The site on RelE, the mRNA-degrading endonuclease of a Bacteroidota RelBE toxin-antitoxin system, posed a problem of mixed chemistry. Its largely helical surface interleaved hydrophobic side chains with carboxylates, so a nanobody had to cover the nonpolar patches without burying charges that lacked partners. All structures and binding effects described here were computed, and none was measured.

Target sequence: MKVDFLAKFDKDVDNILDKSILEDIADVIETVELAENITELKNIKKLVGFKNAYRIKIGKYRIGFFFENQTVEFARVVHRKDIYKIFP

Starting nanobody: EVQLVESGGGLVQPGGSLTLSCAASGFIFILFPMAWYRQAPGKKRELVAGISAKGRTNYMDSVKGRFTISRDNAKNSVYLQMNSLRAEDTAVYYCATSKRYSLYIEPDDDVLWGQGTLVTVSS

Predicted structure:
């Protein structure tokens, strides 16, 4: 699938110092690019009440993304305690 | 500031070997694809080899089996091992990255380039 990135996602990544989380983020991005559809992704949840919003679990962090027209738009990556406040 | 610094170029005989190195700084290296491009005099710059953040590789057909791209995320470095060198491999070799997190550097990406290192293959 195609990938795109919001500016807020880039800022969130800059705040992450944990190398293992950064490696997991890289793995998620690669997995999404290689996947043919959203159902191939692990640890994913569709957000109820939102048309195109999803979250992926990576340890204590969450990746929030939008999905439409075979494009995954990475929006946020923050600690699980913070994601509900800012995403979608 | 993003910086890519190539080294390891030089003069080598046909059939010889060289290892190119690229030291990267100013970005979170482990998230970005890296690549080697080359440009011979009077020709367009062409992709030689690419490597994803997670180590998935791709090669141009004429270098498959002779060249190996690798990365060391602990040293923020990417390498090109060039074996069985031929005269047609003579070029300036450039280290490159994309300004975006992606599997590969895409044709319409904003590409960041190093200064280049010259490889000359002649008898």
């Amino acid at each position: 699938m195609k990938v795109d990135f919001l500016a807020k996602f880039d800022k969130d990544v800059d705040n992450i110092l944990d190398k293992s989380i950064l490696e997991d983020i890289a793995d998620v991005i690669e997995t999404v690019e290689l996947a043919e559809n959203i159902t191939e992704l692990k640890n994913i949840k569709k957000l109820v009440g939102f048309k195109n919003a999803y979250r992926i679990k990576i340890g204590k962090y969450r990746i929030g993304f939008f999905f439409e027209n075979q494009t995954v738009e990475f929006a946020r990556v923050v600690h699980r305690k913070d994601i509900y406040k800012i995403f979608p | 500031e993003v910086q890519l610094v190539e080294s390891g170029g030089g003069l080598v005989q046909p059939g010889g070997s060289l290892t190119l190195s690229c030291a990267a700084s100013g970005f979170i290296f482990i998230l970005f694809p890296m690549a080697w491009y080359r440009q011979a005099p009077g020709k367009k710059r062409e992709l030689v080899a690419g490597i994803s953040a997670k180590g998935r590789t791709n090669y141009m057909d004429s270098v498959k089996g002779r060249f190996t791209i690798s990365r060391d995320n602990a040293k923020n470095s990417v390498y090109l091992q060039m074996n069985s060198l031929r005269a047609e491999d003579t070029a300036v070799y450039y280290c490159a990255t994309s300004k975006r997190y992606s599997l590969y550097i895409e044709p319409d990406d904003d590409v960041l380039w190093g200064q280049g290192t010259l490889v000359t293959v002649s008898s």

Residues were numbered sequentially along each chain, not by an antibody scheme. Initially, the binder's CDR1 laid Ile28, Ile30 and Leu31 against a patch formed by target Val13, Leu22, Ile25 and Ala26. CDR2 met the helix around target Glu30, while CDR3 reached from target Asp4 and Phe5 to Glu33 and Leu34. Each mutant was built on and compared with the incumbent, the best design up to that point.

The binder replacement Tyr101Trp was predicted to bind worse than the starting design. The tyrosine had rested against target Phe5, Phe9, Asp10 and Ile29 and hydrogen-bonded to Asp10, whereas the mutant could not be placed reliably. The larger indole probably could not reproduce that combination of fit and polar pairing.

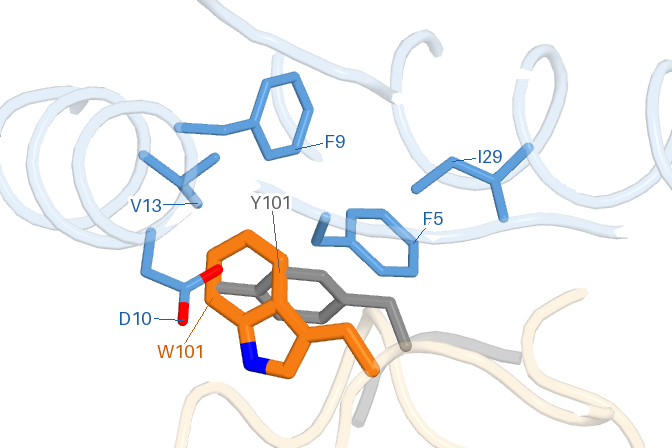
Tyr101Trp, with the old side chain gray, the new one orange, and target Phe5, Phe9, Asp10, Val13 and Ile29 blue. Here and below, any dashes link polar atoms that lie close in one sampled model; the discussion ignores those that don't recur across predictions.

Arg56Tyr came out behind in the prediction. This CDR2 arginine had lain against target Leu34, and no dependable binding mode emerged with tyrosine. Losing a long, positively charged side chain beside an acidic helix may have been responsible.

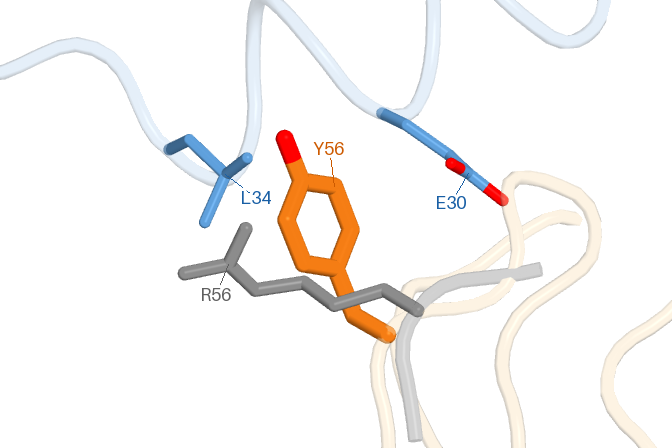
Arg56Tyr beside target Glu30 and Leu34.

Ser52His was predicted to be damaging. The serine, also in CDR2, had hydrogen-bonded to target Glu30, but the mutant's position on RelE was uncertain. An imidazole ring may have been too bulky to stand in for the small hydroxyl.

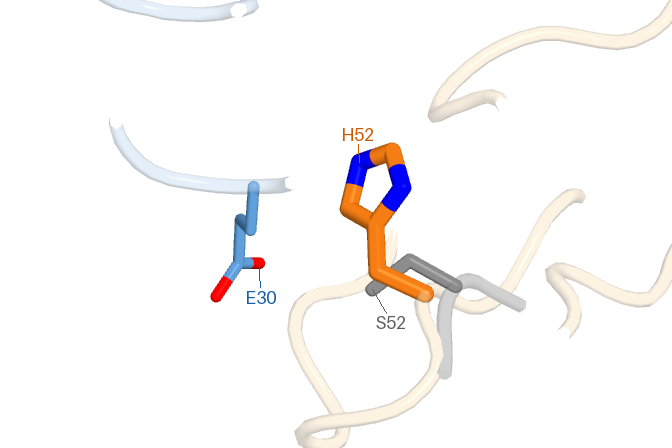
Ser52His beside target Glu30.

The double mutant Ser52Arg + Ser102Arg was predicted to bind worse. It gave up the serine bonded to target Glu30 and a CDR3 serine that grazed target Glu33, and yielded no trustworthy complex. Adding positive charge near carboxylates was apparently not enough, although neither replacement could be blamed individually.

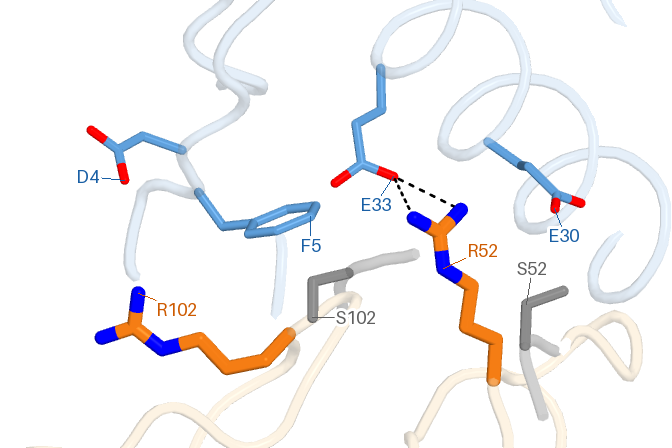
Ser52Arg + Ser102Arg with target Asp4, Phe5, Glu30 and Glu33.

With Arg56Lys, the design came out behind in the prediction. Whether lysine kept the contact with target Leu34 was unknown, because its placement was unreliable. Since the charge was conserved, this result and the tyrosine mutant suggested that arginine's reach or guanidinium group mattered.

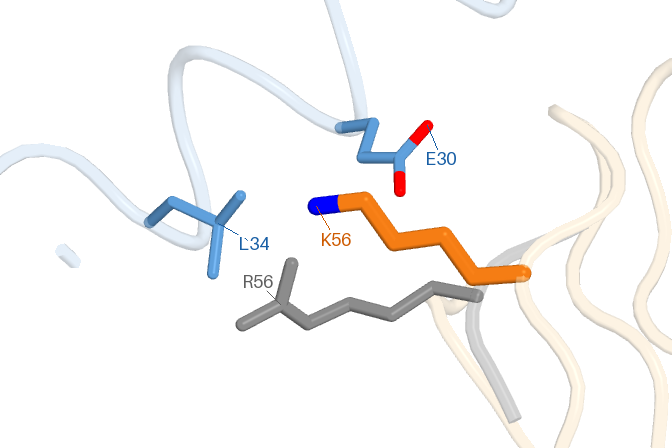
Arg56Lys beside target Glu30 and Leu34.

Ile28Arg + Ser52Thr was predicted to be damaging. The original residues had covered target Val13 and bonded to target Glu30, respectively, and the mutant found no convincing orientation. A charge on the hydrophobic patch, an extra methyl beside the hydroxyl, or both could have accounted for the loss.

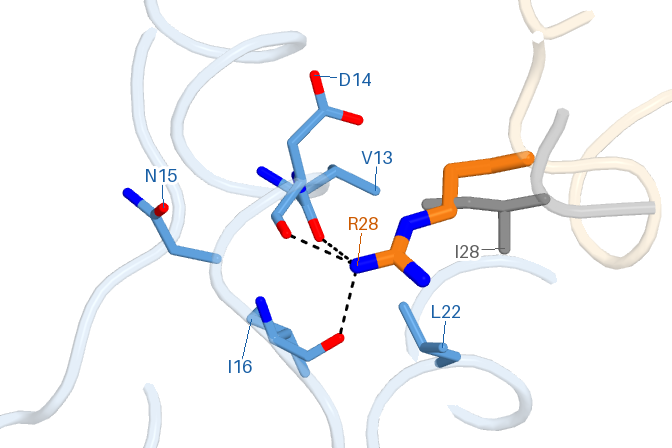
Ile28Arg with target Val13, Asp14, Asn15, Ile16 and Leu22.

Leu103Tyr was predicted to bind worse, leaving the starting design as the incumbent. This CDR3 leucine had nestled against target Glu30, Glu33 and Leu34, with a backbone hydrogen bond to Glu33. The mutant's contacts could not be assigned with confidence, but a long aromatic side chain may have fitted poorly so close to the helix.

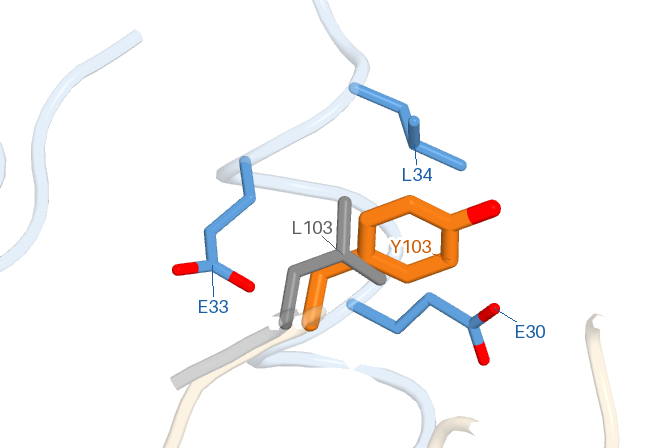
Leu103Tyr beside target Glu30, Glu33 and Leu34.

Glu106Arg came out far ahead in the prediction and became the incumbent. The CDR3 glutamate had made no persistent contact, and arginine only brushed target Val3, so direct contacts did not explain the gain. A plausible inference was that reversing the charge relieved repulsion from the acidic surface.

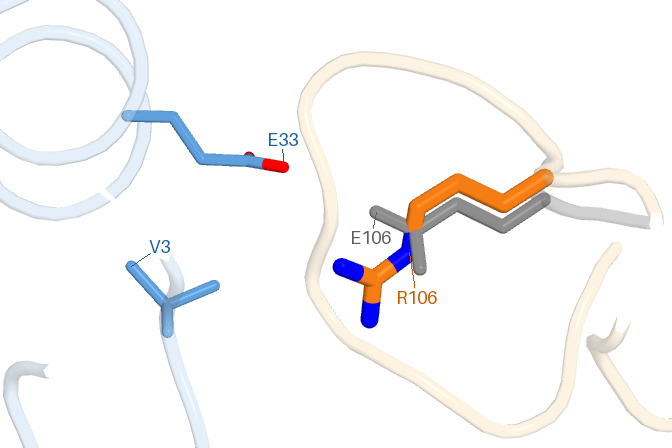
Glu106Arg with target Val3 and Glu33.

Ser102Gly was predicted to be advantageous and was carried forward. Serine had skimmed target Glu33, and glycine made only marginal contact with target Ile29 and Glu33. The clearer change lay further along the loop, where binder Arg106 gained a salt bridge to target Glu33. Removing the side chain may have given CDR3 the room or flexibility to form that pair.

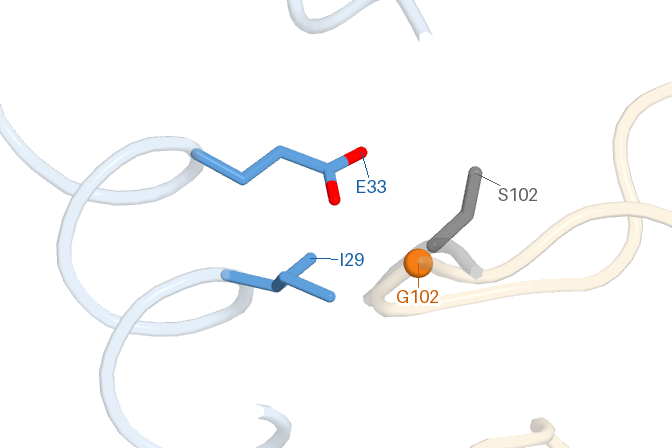
Ser102Gly beside target Ile29 and Glu33.

Ser52Leu + Leu103Arg was predicted to bind far worse than the new incumbent. Leu52 touched target Glu30 without serine's hydrogen bond. Arg103 still met target Glu33, but the backbone hydrogen bond and the packing on target Glu30 and Leu34 disappeared, as did the salt bridge from binder Arg106. These losses probably explained the decline, though it could not be divided between the replacements.

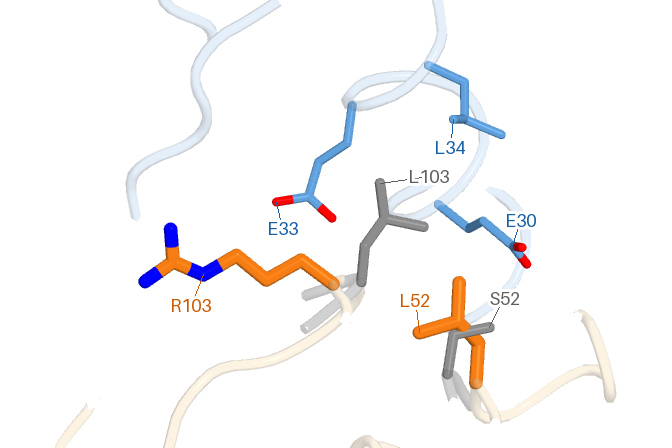
Ser52Leu + Leu103Arg with target Glu30, Glu33 and Leu34.

Arg56Asn + Leu103Phe came out far behind in the prediction. Asn56 exchanged arginine's contact with target Leu34 for a hydrogen bond to target Glu30. Phe103 kept the backbone bond to target Glu33 and lay against Glu30 and Leu34, but no longer packed against Glu33. These modest shifts did not readily explain so large a drop, although its direction agreed with the single mutants at both positions.

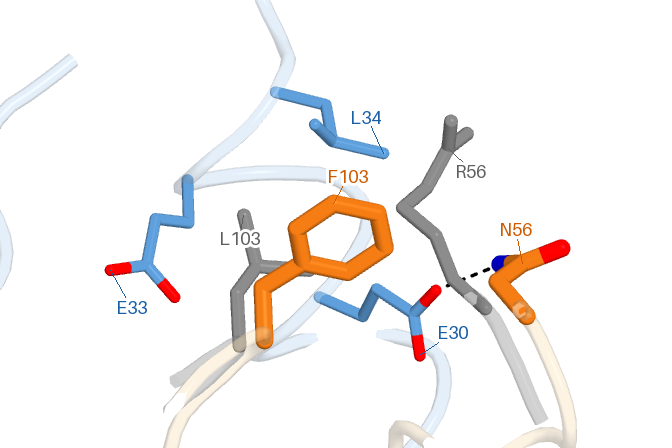
Arg56Asn + Leu103Phe with target Glu30, Glu33 and Leu34.

Tyr101Ile + Arg106Gly was predicted to be severely damaging. It removed both the aromatic residue bonded to target Asp10 and the arginine paired with target Glu33, and no reliable arrangement of the two proteins remained. Either loss might have been sufficient.

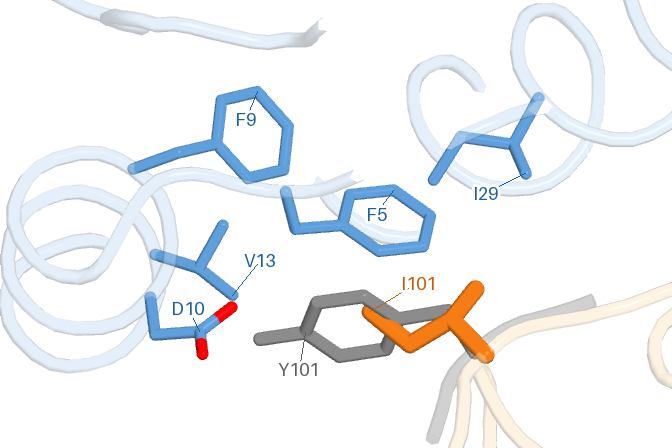
Tyr101Ile among target Phe5, Phe9, Asp10, Val13 and Ile29.

The single mutant Tyr101Ser was predicted to bind far worse. Its binding mode was unresolved, but serine was presumably too short to cover target Phe5, Phe9 and Ile29 or to carry its hydroxyl to Asp10. With both larger and smaller residues disfavored, the position appeared closely matched to tyrosine.

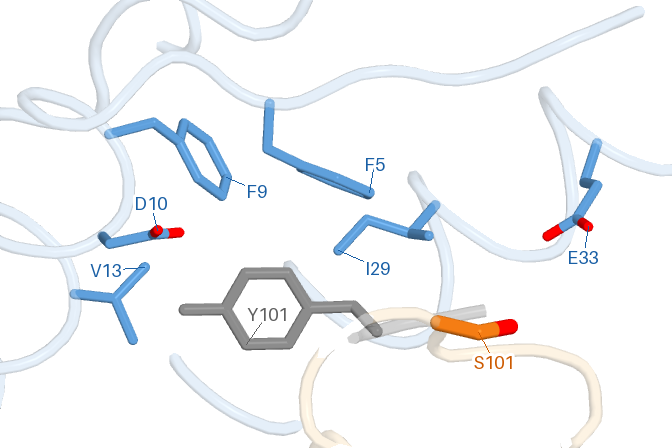
Tyr101Ser laid onto the earlier design's pose, with target Phe5, Phe9, Asp10, Val13, Ile29 and Glu33.

Lys54Arg came out about level in the prediction and was not adopted. In the incumbent, this CDR2 lysine lay against target Asp27 and Glu30. Arginine kept both contacts, reached target Ala26 and formed a salt bridge with Asp27. The cost of desolvating and ordering the charged groups may have offset the new pairing.

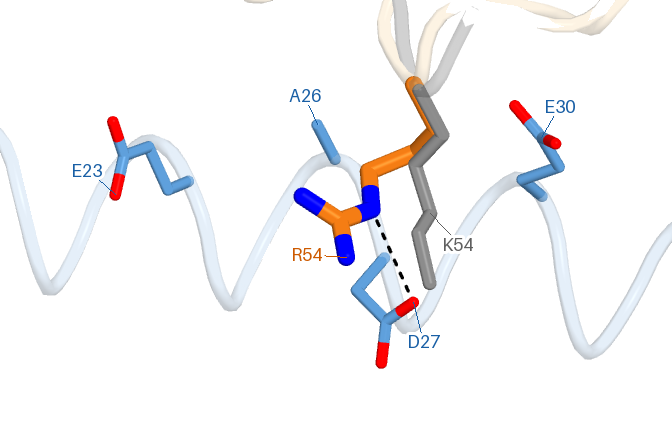
Lys54Arg with target Glu23, Ala26, Asp27 and Glu30.

Leu103Val + Tyr104Phe was predicted to bind better and became the incumbent. Val103 preserved leucine's contacts with target Glu30, Glu33 and Leu34, including the backbone hydrogen bond, while neither aromatic residue at binder position 104 engaged the target consistently. The contacts therefore left the gain unexplained, and neither replacement could be credited alone.

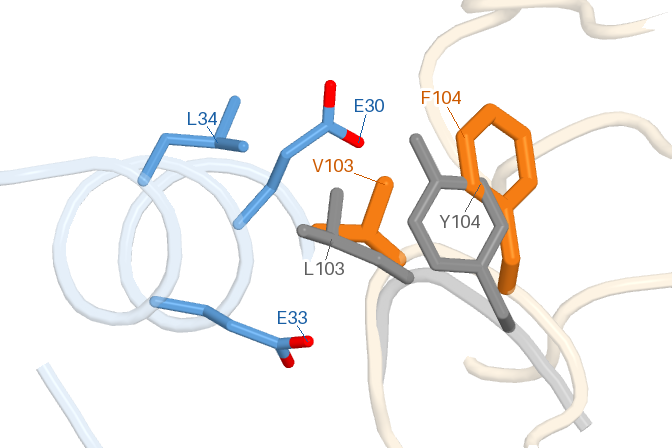
Leu103Val + Tyr104Phe with target Glu30, Glu33 and Leu34.

Ile28Leu was predicted to be tolerated without clear benefit, so isoleucine stayed. Isoleucine had spanned target Val13 and Leu22, whereas leucine met only Val13, and binder Ile30 picked up a contact with target Glu23. CDR1 seemed able to absorb a change in hydrophobic shape by redistributing its packing.

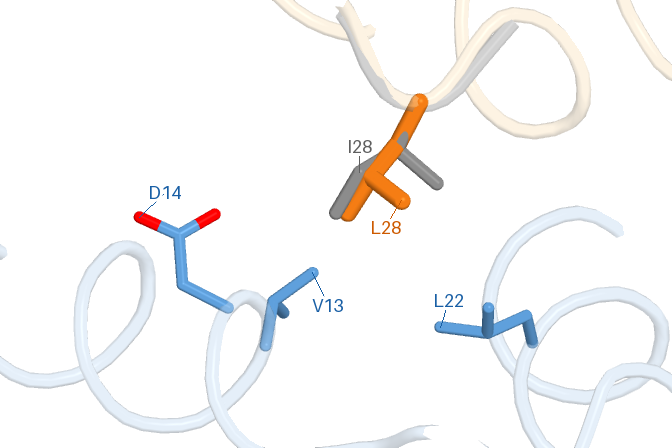
Ile28Leu beside target Val13, Asp14 and Leu22.

Arg106Phe fell far behind the incumbent in the prediction. The salt bridge to target Glu33 gave way to a glancing contact from the ring. Binder Arg100 paired with that glutamate instead, apparently without making up the loss. This suggested that position 106 benefited from a positive side chain, beyond the mere removal of the original negative one.

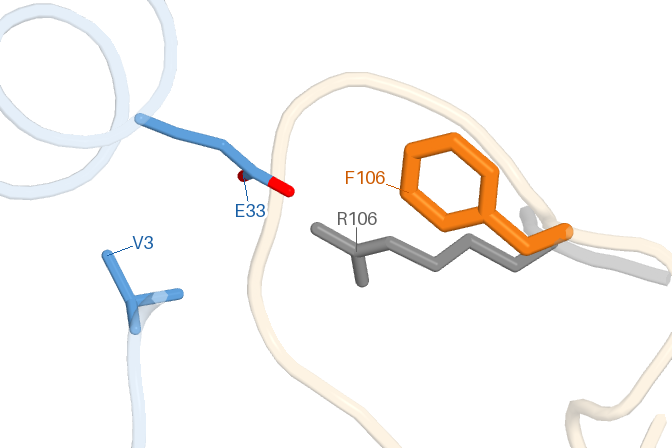
Arg106Phe with target Val3 and Glu33.

The best design overall carried Ser102Gly + Leu103Val + Tyr104Phe + Glu106Arg, all in CDR3. It was predicted to bind far better than the starting nanobody, and its interface was modelled with confidence.

Final nanobody: EVQLVESGGGLVQPGGSLTLSCAASGFIFILFPMAWYRQAPGKKRELVAGISAKGRTNYMDSVKGRFTISRDNAKNSVYLQMNSLRAEDTAVYYCATSKRYGVFIRPDDDVLWGQGTLVTVSS

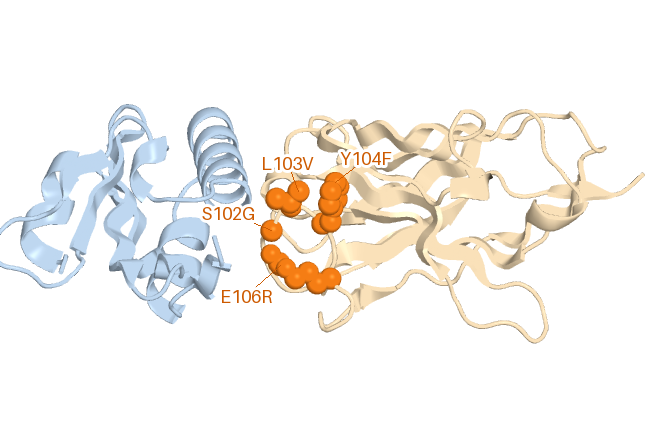
The final complex, with the target pale blue, the binder pale orange and the side chains that differ from the start as orange spheres.

Overall, the predictions favored a binder that combined closely fitted nonpolar side chains with well-placed partners for the carboxylates. Aliphatic residues at binder positions 28, 30 and 31 covered the patch around target Leu22, while Tyr101 packed against target Phe5, Phe9 and Ile29 and bonded to Asp10. Target Glu30 took a hydrogen bond from the small Ser52 and, in the final model, a salt bridge from Arg56. Target Glu33 was best served by Arg106, aided by glycine at 102, and by a compact aliphatic residue at 103, with valine tested only alongside Phe104. Either lysine or arginine suited position 54. The predictions argued against replacing Tyr101 or Arg56, enlarging the side chains at 52 or 103, and leaving an acidic or nonpolar residue at 106. Added positive charge appeared useful only where it spared the existing packing and hydrogen bonds.